A tryptophan sits in a loop between helices of a peptidase M41 domain-containing protein from Amycolatopsis, offering a large, flat ring in a region rich in arginines. That protein is our target, and the starting design is a helical minibinder of 93 residues.

Target sequence: MAKYTDEEAATLALAAHEVGHAMVCREYGLKVLGVWIRSDAGQMDHADPDMTNQAQVDGALAVFFGGLEAGAMWAQRNVGMWRGEAMRWSKKCSESDLGHYAKLRRQGSLSQAKHQDMARRVIRGNWGRIDRLAKKLAADGQLSGRHFT

Starting binder: DDDDEDAAADLAFLEKHRPELDRVFDQLLESDDDQDEFLARLFAGDEEESKATYDKYGSAEGLFEALEAALAAGDVKEARRIYLALYALIRAR

Predicted structure:
Amino acid sequence: MAKYTDEEAATLALAAHEVGHAMVCREYGLKVLGVWIRSDAGQMDHADPDMTNQAQVDGALAVFFGGLEAGAMWAQRNVGMWRGEAMRWSKKCSESDLGHYAKLRRQGSLSQAKHQDMARRVIRGNWGRIDRLAKKLAADGQLSGRHFT
Amino acid sequence: DDDDEDAAADLAFLEKHRPELDRVFDQLLESDDDQDEFLARLFAGDEEESKATYDKYGSAEGLFEALEAALAAGDVKEARRIYLALYALIRAR
């Protein structure tokens, strides 16, 4: 039995993706400036990392996986997808993020596996909050950075 | 027929062990070497290689036992190959 209409699911999954980025920012001390969605597009803006702070630089790289991991978790929880299935599904909506990561990864001190693991831990550790904020984002169209302090 | 019964048994085994298989996926994803290759192969799917791997072990249960042995041995490359065959069964359901 479907919990959401197709339109609701698409909006909620997109919202979870963007909130996932923002939650990783919160974890690694990157100021979230705001999150918004409309139609079939979303965006999360954050302040630049302090390039002299390696933890922030690696955190900013991990942010690129925040949407991928949150989208996968959303699919697991709400569609019943298996983990590999959900990851494959979420990647289709994350190719721009992965492309940006590839261009910037040399700034980091860690492997891609580690950057993705950093994001995965944040998403798993904060799923209740991410789920709640994704619903709010879907309803309101935007969230201020104050939700990610 | 016998192929349908084998497929049903494999699916039942997979569903029974789903939490373990999801945990193992993350373990394989966390390994440093060739993560991009593993994900690319997961996303593309290689039915012929997956079938060959399945045929070697005979069932989802056989694959799962081999997966556990490969993980215990630290043989990440073999564990990923076996997982891809298990994933092919999940995808075919």

All structures here are modeled, and every effect on binding is a computed estimate that no experiment has checked.

In the starting model, the binder's Leu14, Arg18 and Leu21 from helix 1 and Ile90 from helix 5 gather around that tryptophan, the target's Trp82. Helix 1 continues past the target's Arg83, Arg120 and Arg124, while helix 2 reaches its Met87, Arg88 and Gln112. Each candidate is made from the best design so far, called the baseline, and compared with it.

What happens with D22W, which puts a tryptophan in the binder's helix 1?

Prediction: Computed binding goes down sharply. In the baseline, Asp22 rests against the target's Arg83 and hydrogen bonds to its backbone. With tryptophan there, the binder cannot be placed reliably on the target. The large ring probably fits poorly in a spot suited to a small hydrogen bond acceptor, and Asp22 stays.

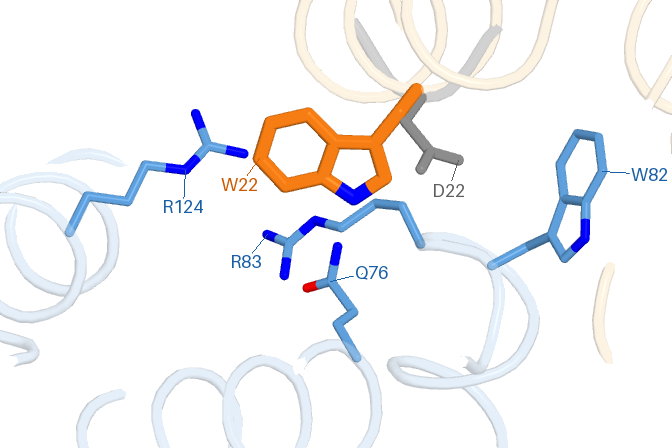
D22W laid onto the baseline pose, with the old side chain in gray, the new one in orange, and the target's Gln76, Trp82, Arg83 and Arg124 in blue. Throughout, dashed lines are the polar contacts of just the one model drawn; the description keeps to bonds found in a majority of the models.

How does R18E, a charge reversal one turn earlier, fare?

Prediction: This candidate is predicted to bind far more weakly and is dropped. The binder's Arg18 lies against the target's Trp82 and hydrogen bonds to the backbone of Gly80 and Met81. Glutamate is shorter and cannot donate hydrogen bonds to backbone carbonyls, a plausible reason why no dependable complex emerges.

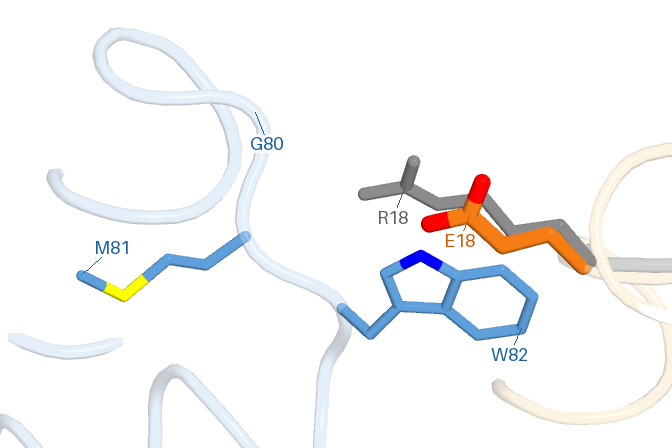
R18E overlaid on the baseline pose beside the target's Gly80, Met81 and Trp82.

What about I90A in helix 5, together with R93Y at the binder's tail?

Prediction: The pair is computed to be strongly unfavorable. Ile90 normally touches the target's Trp82, and Arg93 forms a salt bridge with its Glu85. The mutant's placement is uncertain, and this candidate alone cannot divide the blame between a smaller hydrophobic group and a missing charge. Neither mutation is kept.

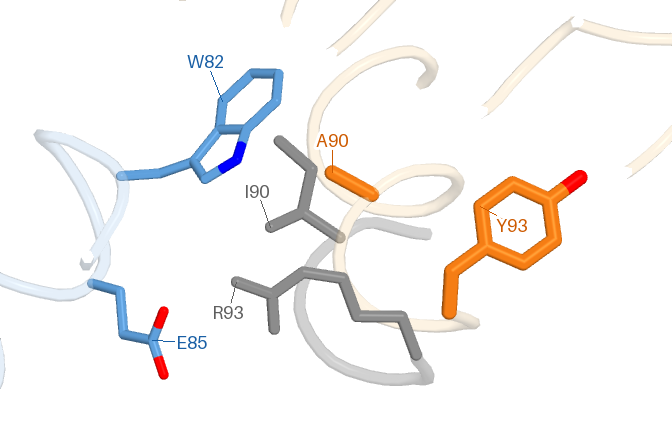
I90A and R93Y with the target's Trp82 and Glu85.

What does I90T do on its own?

Prediction: Predicted affinity is lower, so the binder keeps Ile90. Threonine branches like isoleucine but is smaller and carries a hydroxyl, which likely makes it a poorer partner for the ring of the target's Trp82. The model is too unsure of this complex to show the new contacts.

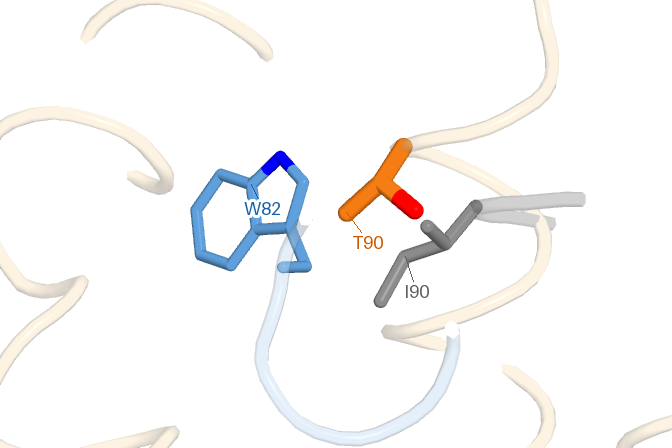
I90T next to the target's Trp82.

And what does R93A do on its own?

Prediction: Computed binding is about the same, and the baseline stands. The salt bridge to the target's Glu85 disappears, and alanine finds no lasting partner. An ion pair at the end of a chain may be worth little, since the tail can move and water competes for the charges. This points toward I90A as the trouble in the earlier pair, although tyrosine at position 93 has not been tested alone.

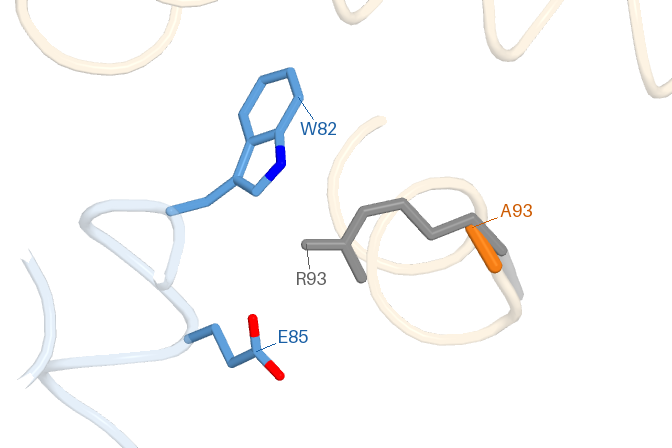
R93A with the target's Trp82 and Glu85.

What comes of the neighboring helix 1 mutations L14E and E15D?

Prediction: Together they are predicted to impair binding severely, and both are discarded. The binder's Leu14 leans on the target's Trp82, whereas Glu15 only grazes it. The mutant yields no trustworthy arrangement. Swapping a hydrophobic neighbor of the ring for a charge is the likelier cause, but the mutations are not separated.

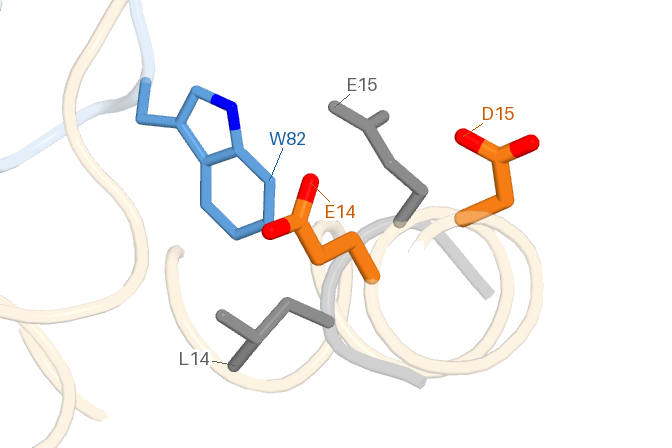
L14E and E15D superimposed on the baseline pose near the target's Trp82.

How does L29A, farther along helix 1, affect things?

Prediction: Predicted affinity hardly moves, and the mutation is not adopted. Leu29 only brushes the target's Met87, Ala113, Gln116 and Arg120, and alanine makes no consistent contact. The binder's Phe43 also loses its backbone hydrogen bond to the target's Arg88 and its contact with Lys91, apparently at little cost.

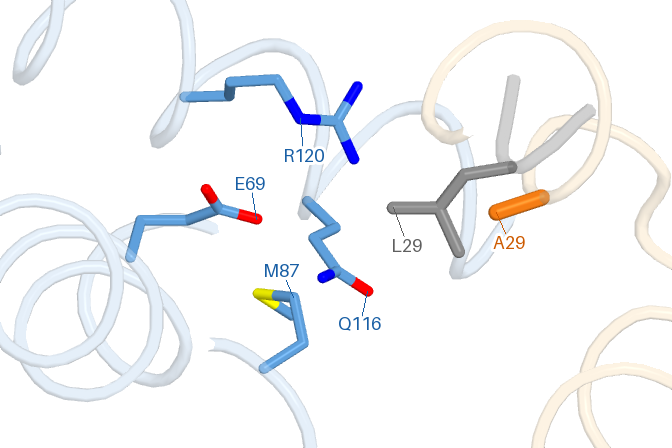
L29A among the target's Glu69, Met87, Gln116 and Arg120.

What if the binder's position 18 becomes small and hydrophobic, with R18V?

Prediction: Computed binding goes down, and Arg18 remains. Valine avoids the negative charge of glutamate, but its side chain cannot hydrogen bond to the target's Gly80 and Met81, and it has less surface to offer Trp82. Either shortcoming could matter, and no well-defined complex is available to distinguish them.

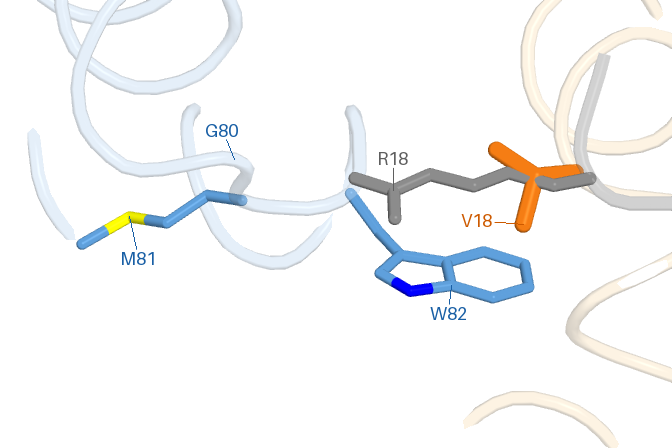
R18V laid onto the baseline pose with the target's Gly80, Met81 and Trp82.

What is the effect of E30Q, which removes a charge from helix 1?

Prediction: The mutation is computed to be roughly neutral and is left behind. The binder's Glu30 forms a salt bridge with the target's Arg120 but also sits near the negative Asp117. Glutamine gives up the bridge and hydrogen bonds to Asp117 instead, so the loss and the gain may cancel.

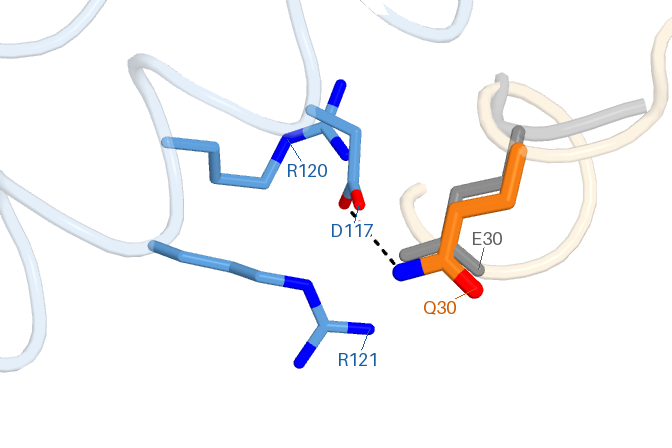
E30Q with the target's Asp117, Arg120 and Arg121.

How does the binder respond to Q35N in helix 2?

Prediction: It is predicted to bind more tightly, and this candidate becomes the baseline. Gln35 only skims the target's Gln112, Ala113 and Gln116. Asparagine, one methylene shorter, hydrogen bonds to Gln112 and settles against Ala113. Nearby, the binder's Asp33 now meets the target's Ser111, and its Asp36 pairs with the target's Arg105, although Leu14 slips away from Trp82. The shorter amide seems to let this end of helix 2 sit more snugly.

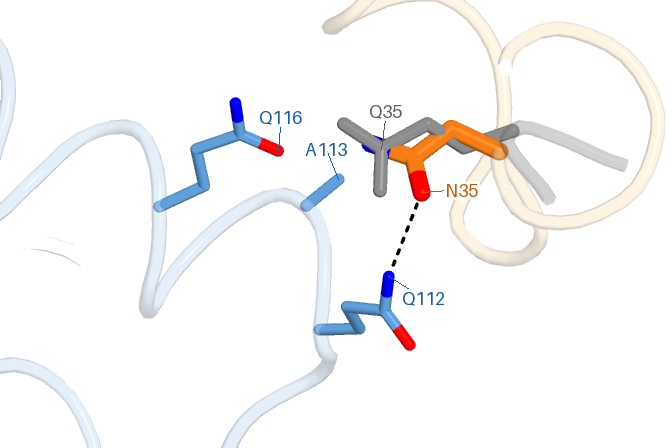
Q35N beside the target's Gln112, Ala113 and Gln116.

What follows from F25I, an exchange of hydrophobic residues in helix 1?

Prediction: Predicted affinity is much lower, so Phe25 is retained. Its ring lies across the target's Arg83, Gly84 and Met87, while the isoleucine version has no reliable docked position. Glycine leaves a shallow opening on a helix surface, and a flat ring probably covers this one better than a shorter, branched side chain can.

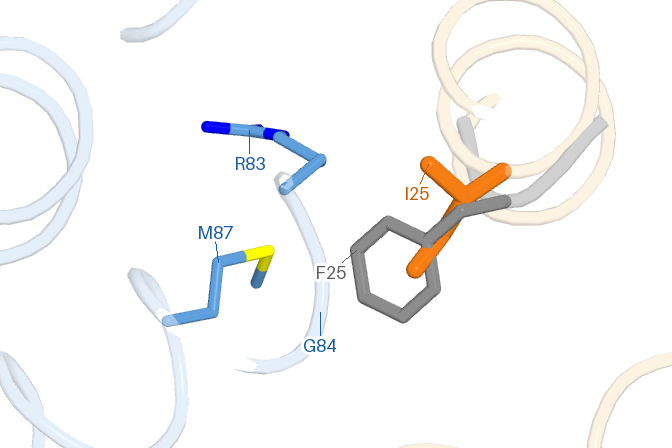
F25I against the target's Arg83, Gly84 and Met87.

What do E20R in helix 1 and Y87D in helix 5 do together?

Prediction: Computed binding goes up substantially, and both mutations enter the baseline. The binder's Tyr87 lies against the target's Gly84, Glu85 and Arg88, whereas Asp87 forms a salt bridge with Arg88. The binder's Leu14 also returns to Trp82, while its Phe43 loses the backbone hydrogen bond to Arg88. Position 20 has no persistent contact with the target before or after. The new charge pair is the most visible explanation, but without the single mutants, neither change can claim the gain.

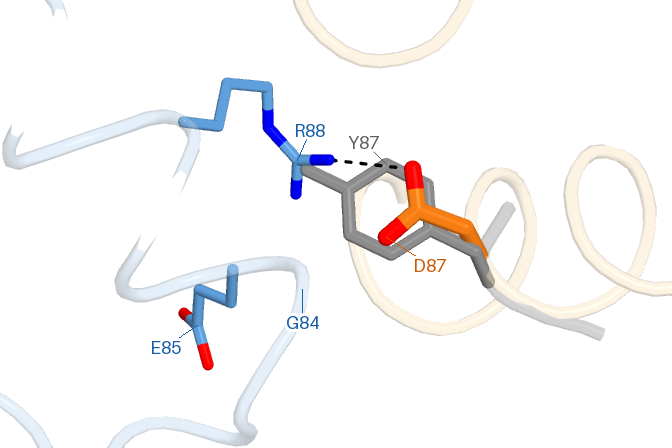
Y87D with the target's Gly84, Glu85 and Arg88.

How does a long, uncharged side chain perform in helix 1, with R18M?

Prediction: The mutation is computed to be highly unfavorable and is rejected. Methionine still lies against the target's Trp82, but the hydrogen bonds to the Gly80 and Met81 backbone are gone, as is the contact between the binder's Leu42 and the target's Met87. Glutamate, valine and methionine all lack arginine's hydrogen bond donors, which suggests that this position needs to hold the loop backbone as well as touch the ring.

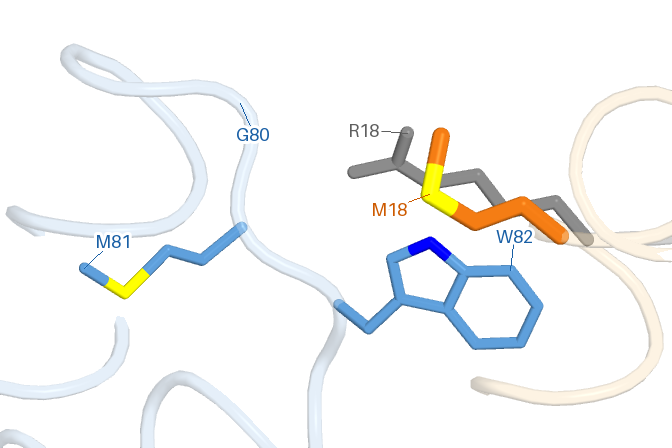
R18M beside the target's Gly80, Met81 and Trp82.

What happens with D34G, in the binder's loop just before helix 2?

Prediction: The mutation is predicted to improve binding and joins the baseline. Neither aspartate nor glycine engages the target steadily here. Next door, Asn35 gains a hydrogen bond to the target's Gln116, while the binder's Glu30 loses its bridge to Arg120, and its Leu42 and Phe43 leave the target's Met87. These mixed shifts do not clearly explain the result. Glycine's backbone freedom may help the loop position helix 2.

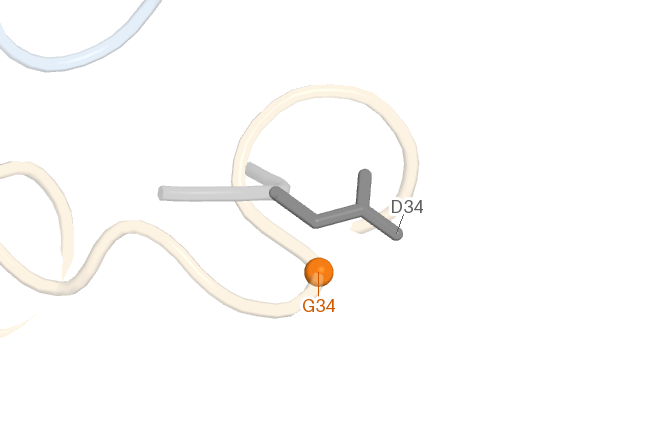
D34G, with no target residue close enough to be drawn.

What does K56R in the binder's helix 3 change?

Prediction: Computed binding is essentially unchanged, and Lys56 stays. Both side chains are positive, and neither keeps in touch with the target. Elsewhere the binder's Leu42 picks up a contact with the target's Gly84, to no evident benefit.

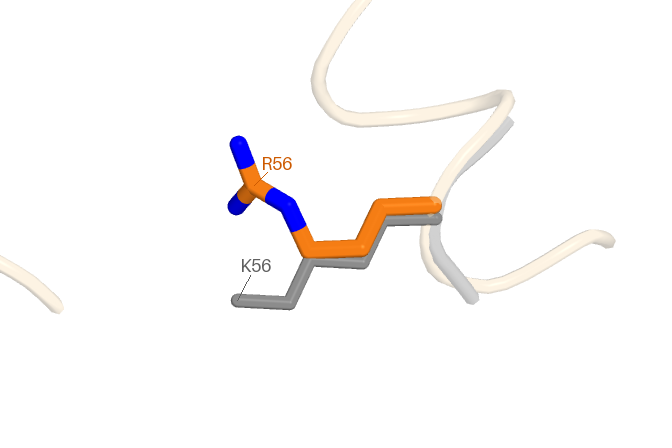
K56R, with no target residue near enough to appear.

The best design overall carries E20R, D34G, Q35N and Y87D. Its interface is modeled with confidence, and its predicted affinity is much higher than that of the starting binder.

Final binder: DDDDEDAAADLAFLEKHRPRLDRVFDQLLESDDGNDEFLARLFAGDEEESKATYDKYGSAEGLFEALEAALAAGDVKEARRIYLALDALIRAR

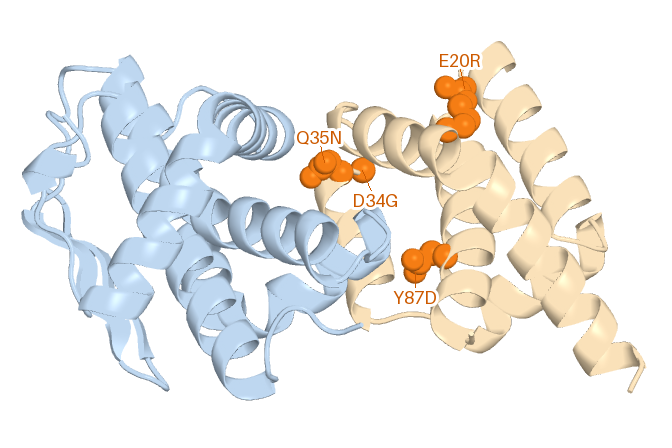
The whole final complex, with the target in pale blue, the binder in pale orange, and the side chains that differ from the start as orange spheres.

Against this target, the predictions favor a binder that surrounds Trp82 with hydrophobic side chains, here Leu14 and Ile90, and adds an arginine at position 18 to cover the ring and hydrogen bond to the adjoining backbone. On the target helix that follows, they favor a small acceptor, the binder's Asp22, at the backbone of Arg83, and an aromatic ring, its Phe25, over Gly84. Acidic binder residues complement the target's arginines: Asp26, never varied, pairs with Arg83 and Arg124, and Asp87, introduced along with Arg20, pairs with Arg88. Near the target's Ala113 and Gln116, the preference is for a short amide at binder position 35, preceded by glycine.

Binder positions 29, 30, 56 and 93 tolerate the substitutions tried. The models argue against bulk at position 22, trading the ring at 25 for a branched chain, and removing the hydrogen bond donors at 18. They also disfavor a smaller or more polar residue at 90 and, less certainly, a negative charge at 14 beside the target's tryptophan.